# Side-chain swaps in a minibinder against a response regulator

The target is a response regulator transcription factor from Carboxylicivirga, possibly just one domain of it. The site spans two helical stretches and nearby loops.

Target sequence: MNAATIFKVIIVDDCVAFGQSLQFLLSHMPQYEVLAILSDGKDVIEYPHLAQADLIIMDMSMPIINGVDAGKQINYILPDIKLVAVTQNNDMVCLRELVEAGFRGYVLKHSIVEDLANVLNAVLKNELAFPKELVLRNIL

Starting binder, 64 residues: MKKKRRNKEIIEKIMKIILKAIKALYEVLKKIAKENGESEDEAEKIVLKLLKLYFKLRDFLEKQ

Co-folded model of the target and the binder:
């Protein structure tokens, strides 16, 4: 990547404060530009500039089912957009569901400052930012 | 129910206040650095440390 490349990010978050805090964190990473903070998966599908996004960072509430469904729809419509989940749960059953829904990476909420930049960089290189067990099973 | 929804609302309000305070501190630290002819590197380090604590606190409160 070069200094002229700016990656466009959509944040999906049903909690306004979290979305704003994530936007603030990303403002310290000059290669990213936040296009929008949207409140649910329906808003993402209907967002007029969705096709301009390089990344979608989706805050996964518990239960994560609505975010998984939105991820499947986005991955079907625009498979080049890199989906990244922010989650509190790293249980392998939950992570497998994210991978199967088309998510390319995940970040735990409590370590997001430490890990977000590395996860975003990996998914932009077309890598899966998940445990190796899940990566090996899901290479097609 | 109402008690579960009220707890979520309280947590969100607290986290908004904390985030506003972190952002305000960042602006003050940047202003001090500019007045002293210094870079903003220390202000950024301080704010990122505060953001680390912010996200850890948020995770803890949401698990309750």

All structures and binding effects here are computed, not measured. The starting binder has no reliably predicted position on the target. Each mutant is compared with the parent sequence, the best design so far, and its swaps carry forward only where stated. Residues belong to the binder unless marked as the target's.

## Val47Leu + Leu48His

Is this mutant worth pursuing for binding?

Result: No, it is predicted to bind worse. One helix 2 side chain grows and its neighbour turns polar. Neither design docks convincingly, so contacts cannot explain the drop.

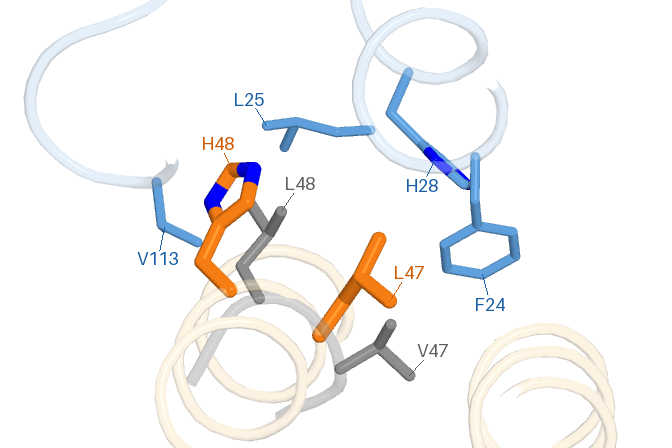
Val47Leu + Leu48His (old side chains gray, new orange) with target Phe24, Leu25 and His28 (blue). The close-ups each come from a single predicted structure, whose polar contacts are dashed; the text goes by what most predictions agree on, which may be fewer bonds.

## Lys16Leu

Does Lys16Leu bind more poorly, as my colleague thinks?

Result: No, predicted binding is far stronger. The binder now takes a defined position, with Leu16 in helix 1 against target Val16 and Ala17. These nonpolar residues probably suit leucine better than charged lysine. The swap carries forward.

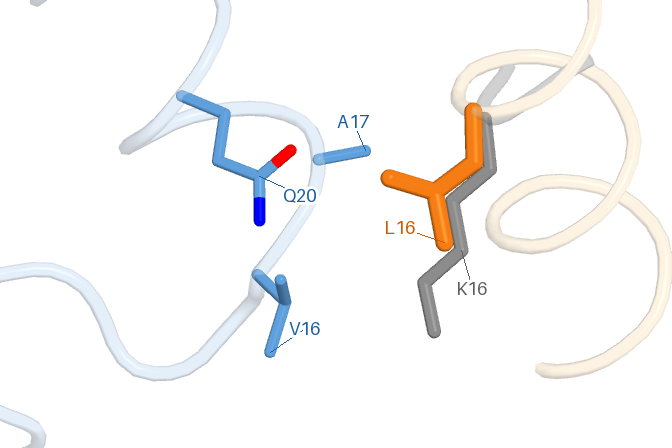
Lys16Leu with target Val16, Ala17 and Gln20.

## Phe55Trp

Is Phe55Trp neutral for binding?

Result: No, it is predicted to be highly detrimental. Phe55 in helix 2 nestles among target Phe18, Ser21, Ile112 and Val113. Tryptophan leaves no reliable placement, perhaps because its larger ring overfills this mostly hydrophobic pocket.

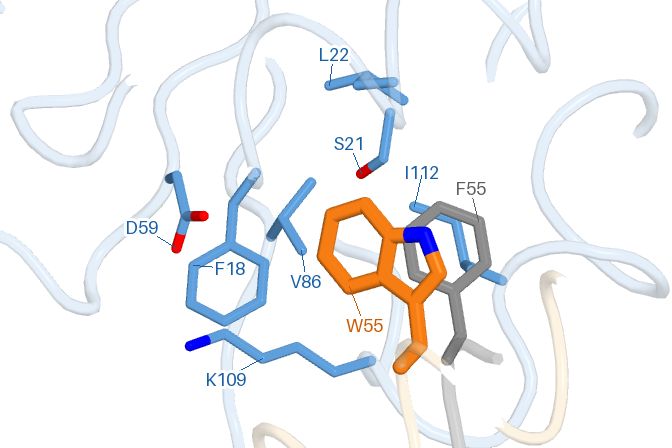
Phe55Trp with target Phe18, Ser21 and Ile112.

## Tyr54Met

Would Tyr54Met strengthen the binder's grip?

Result: No, modelled binding stays roughly level. Tyr54 in helix 2 rests on target Ser21, which methionine only grazes. Gains elsewhere with target Phe24 and Val113 may offset losses with target Phe18, Gln88 and His110.

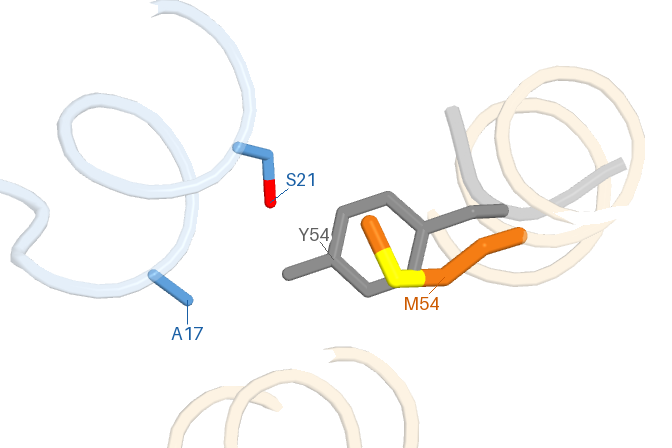
Tyr54Met with target Ala17 and Ser21.

## Leu16Val + Glu44Ile

Briefly, what is this pair's expected effect?

Result: It is expected to diminish binding greatly. Leu16 lies against target Val16 and Ala17, while Glu44 in helix 2 just brushes target His28. The mutant's placement is uncertain. Valine may be too short, though either swap could be responsible.

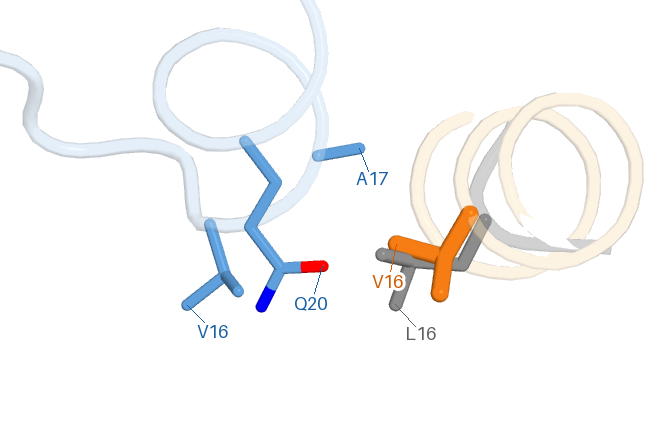
Leu16Val overlaid on the parent's pose, with target Val16 and Ala17.

## Lys23Tyr + Glu44Asp

Is this mutant a stronger or weaker binder than the parent sequence?

Result: Much weaker, by prediction. Lys23 in helix 1 leans on target Phe24, and Glu44 hardly reaches target His28. The mutant has no dependable pose; a rigid ring may fit poorly where flexible lysine lies, but neither swap is tested alone.

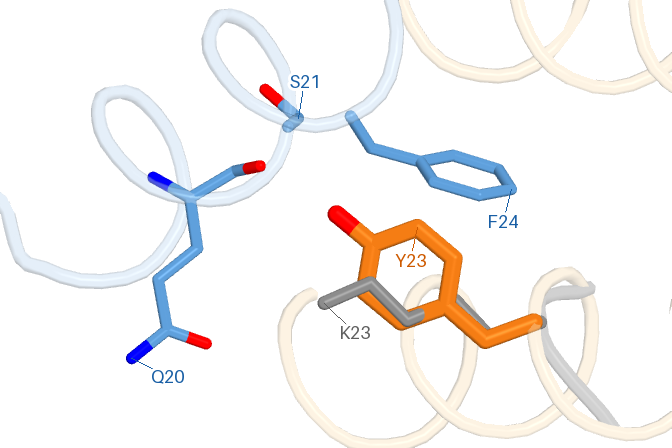
Lys23Tyr overlaid on the parent's pose, with target Gln20, Ser21 and Phe24.

## Leu16Ile + Leu48Phe

Is this pair worth pursuing?

Result: No, computed binding is far worse. Leu16 meets target Val16 and Ala17, and Leu48 meets target His28, whereas the mutant finds no clear placement. Isoleucine's branching near the backbone or phenylalanine's bulk could spoil the fit.

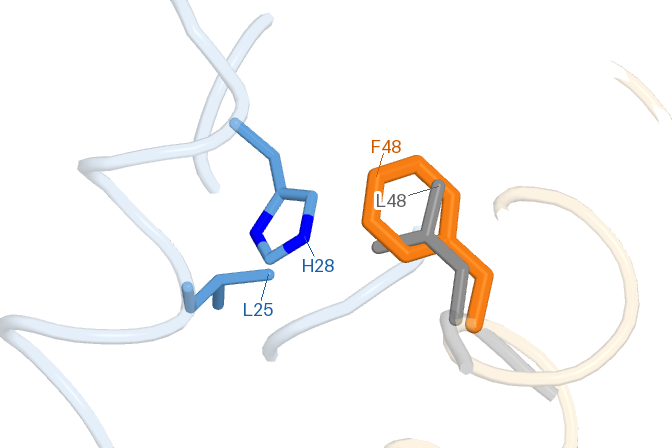
Leu48Phe with target Leu25 and His28.

## Met15Lys + Leu48Tyr

Is my colleague right that this mutant binds more poorly?

Result: Yes, far more poorly in the prediction. Met15 in helix 1 skims target Ala17, and Leu48 sits against target His28. Docking becomes uncertain, possibly from the added charge or another bulky ring at position 48.

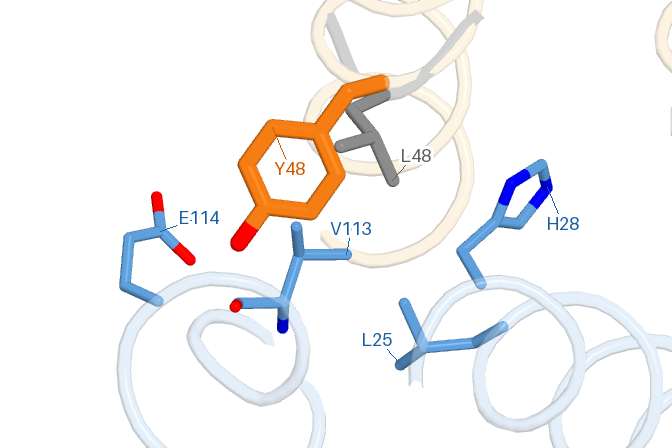
Leu48Tyr overlaid on the parent's pose, with target Leu25, His28 and Val113.

## Met15Gln + Tyr54His

Is this change neutral as far as binding goes?

Result: No, it is predicted to be beneficial. Gln15, like methionine, only grazes target Ala17. His54 hydrogen-bonds to target Ser21, where tyrosine merely rests. Elsewhere, Leu19 gains contact with target Phe24, and Lys52 forms a salt bridge with target Glu114. Giving the serine a polar partner plausibly helps, but the swaps' contributions cannot be separated. Both carry forward.

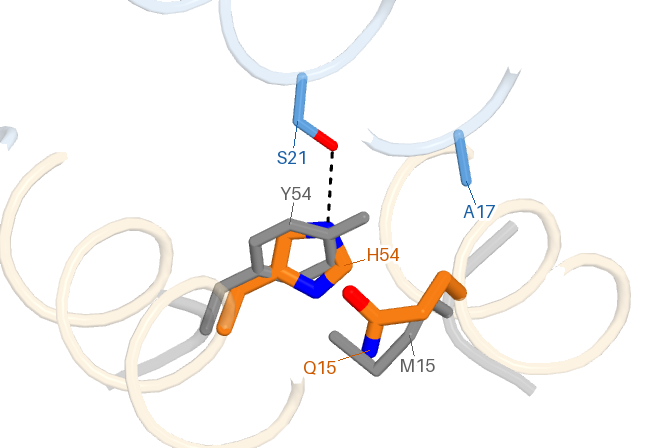
Met15Gln + Tyr54His with target Ala17 and Ser21.

## Leu19Val + Val47Leu

Would these swaps tighten the grip?

Result: No, the modelled grip weakens sharply. Leu19 in helix 1 covers target Gln20, Ser21 and Phe24, and Val47 meets that same ring from helix 2. The mutant cannot be placed reliably, suggesting that shape matters here as well as hydrophobicity.

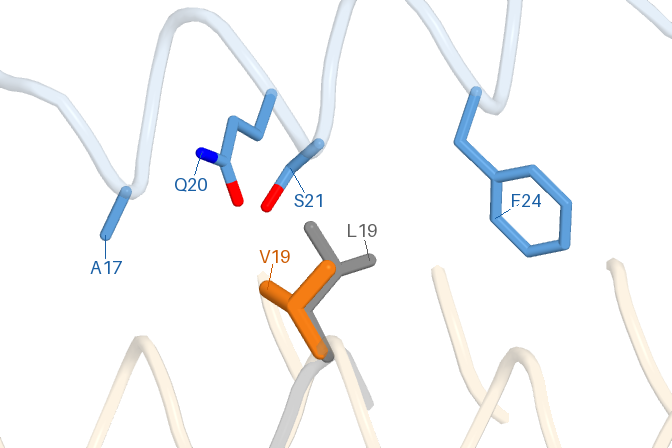
Leu19Val with target Gln20, Ser21 and Phe24.

## Lys52Thr

In short, how should Lys52Thr affect binding?

Result: It is expected to have essentially no effect. Threonine keeps this helix 2 position against target Val113 but loses the contact and salt bridge with target Glu114. That charge pair therefore seems dispensable.

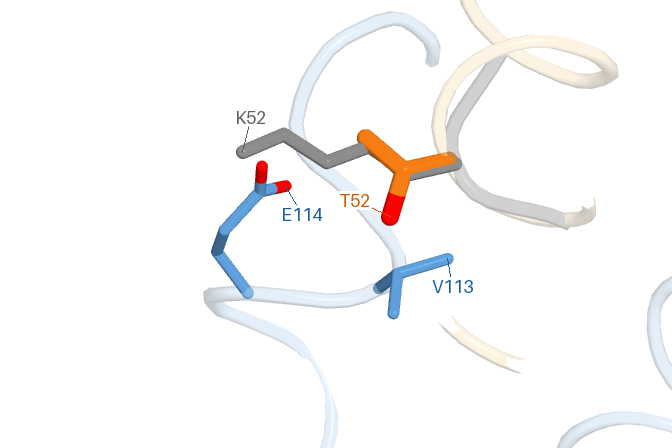
Lys52Thr with target Val113 and Glu114.

## Glu12Asp + Asp59His

Does this mutant bind more strongly or more weakly than the parent sequence?

Result: More strongly, as modelled. Glu12 in helix 1 contacts target Cys15, Val16 and Ala17, hydrogen-bonding to the backbone of the last two; shorter Asp12 only brushes target Cys15 and Ala17. Position 59 in helix 2 stays against target His110. Arg58 loses contact with target Phe18 but also moves away from the like charge of target Lys109. Reduced repulsion may help, though the contacts do not clearly explain the gain. Both swaps carry forward.

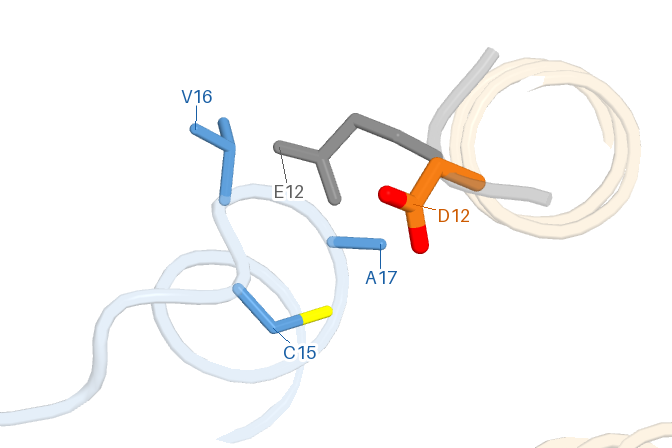
Glu12Asp with target Cys15, Val16 and Ala17.

## Val47Gln

Is Val47Gln worth pursuing for binding?

Result: No, it is predicted to bind far worse. Both side chains touch target Phe24, so the cause may be chemical: a polar amide is costly to shield from water against a hydrophobic ring.

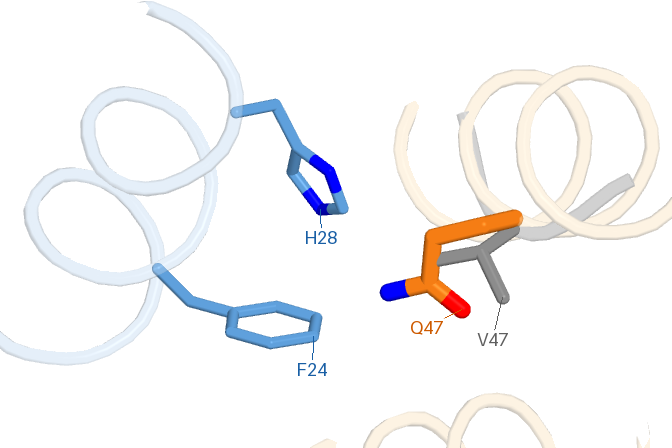
Val47Gln with target Phe24 and His28.

## His54Tyr + His59Tyr

My colleague suspects poorer binding from this pair; do you agree?

Result: Yes, computed binding is much poorer. Tyr54 touches target Ser21 without the hydrogen bond. Tyr59 keeps target His110 and adds target Gln88, which Glu62 loses. This fits a useful hydrogen bond at position 54, without isolating it.

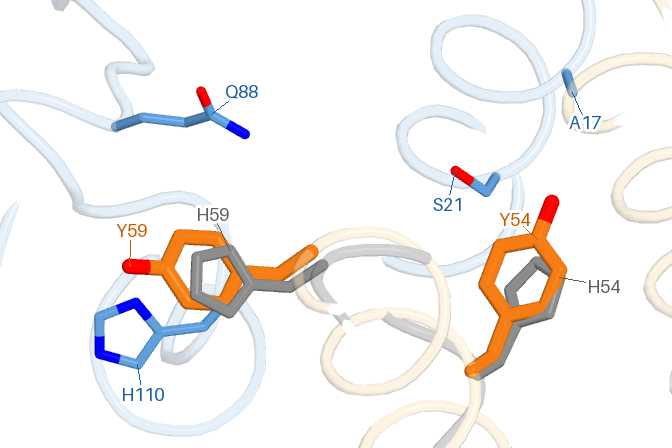
His54Tyr + His59Tyr with target Ser21, Gln88 and His110.

## Leu19Gln + Tyr26Ser

Are these swaps neutral for binding?

Result: No, they are strongly detrimental in the prediction. Gln19 keeps target Gln20 and Ser21 but loses target Phe24. Ser26, also in helix 1, keeps target Phe24 but loses target His28. Glu44 settles against target His28, while Leu16 leaves target Val16. Reduced hydrophobic coverage is a likely cause.

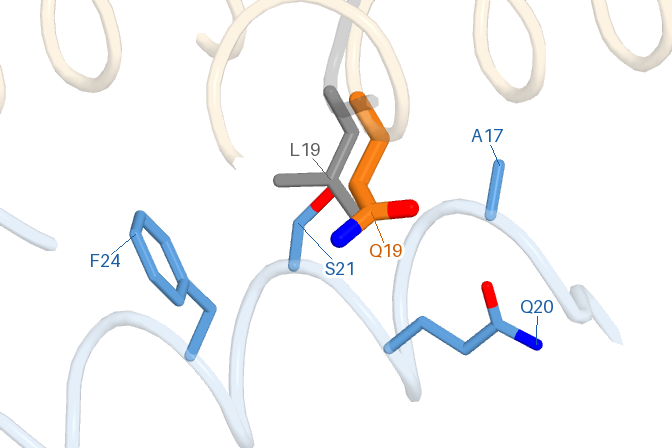
Leu19Gln with target Gln20, Ser21 and Phe24.

## Asp12Phe + Lys23Gln

Would this pair strengthen the hold on the target?

Result: No, the predicted hold is far weaker. Asp12 lightly touches target Cys15 and Ala17, and Lys23 lies against target Phe24. The mutant lacks a trustworthy pose, perhaps through crowding at position 12 or loss of lysine's long hydrocarbon stem.

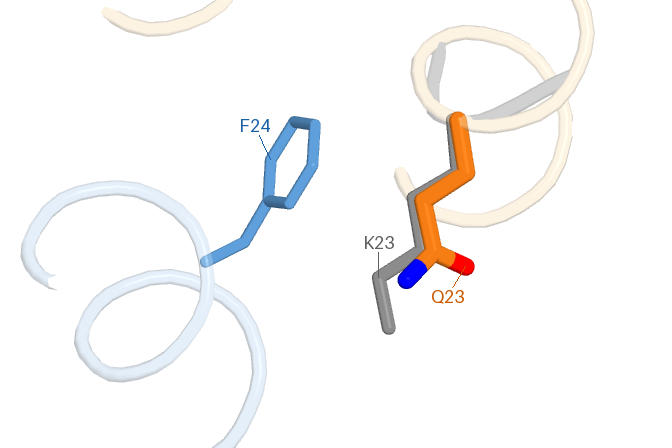
Lys23Gln overlaid on the parent's pose, with target Phe24.

## Leu16Lys + Lys52Arg

For a short report, what effect should we expect?

Result: The pair is expected to diminish binding. Lys16 still meets target Val16 and Ala17, and Arg52 retains target Val113 and the salt bridge with target Glu114. Asp12 even gains contacts with target Cys15 and Ala17, including a backbone hydrogen bond. Contacts alone do not explain the decline; returning a charge to a nonpolar patch might.

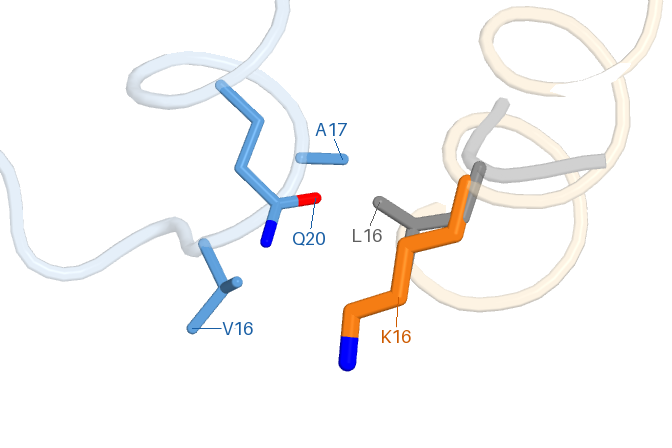
Leu16Lys with target Val16, Ala17 and Gln20.

## Lys16Leu + Met15Gln + Tyr54His + Glu12Asp + Asp59His

The best design combines these swaps. It has a confidently modelled interface and is predicted to bind far better than the start.

Final sequence: MKKKRRNKEIIDKIQLIILKAIKALYEVLKKIAKENGESEDEAEKIVLKLLKLHFKLRHFLEKQ

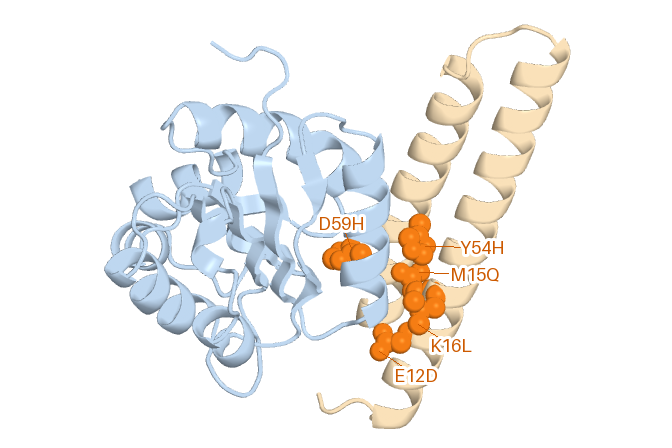
The final complex, with the target pale blue, the binder pale orange and side chains changed from the start as orange spheres.

## What this target wants

The predictions favor closely fitted hydrophobic side chains from both helices. Leu16 covers target Val16 and Ala17, and Phe55 occupies the pocket by target Phe18, Ile112 and Val113. Leu19, Lys23, Tyr26, Val47 and Leu51 surround target Phe24, while Tyr26 and Leu48 meet target His28.

Among polar positions, they favor His54 bonding to target Ser21, and Asp12 together with His59, although this evidence comes from paired swaps. Lys56 bonds to target Glu114 and the backbone of target His110, and Glu62 meets target Gln88, but neither position is varied. Position 52 tolerates threonine.

They most clearly disfavor lysine at 16, tryptophan at 55 and glutamine at 47. Paired swaps also suggest avoiding valine or isoleucine at 16, smaller or polar residues at 19, and aromatic rings at 48.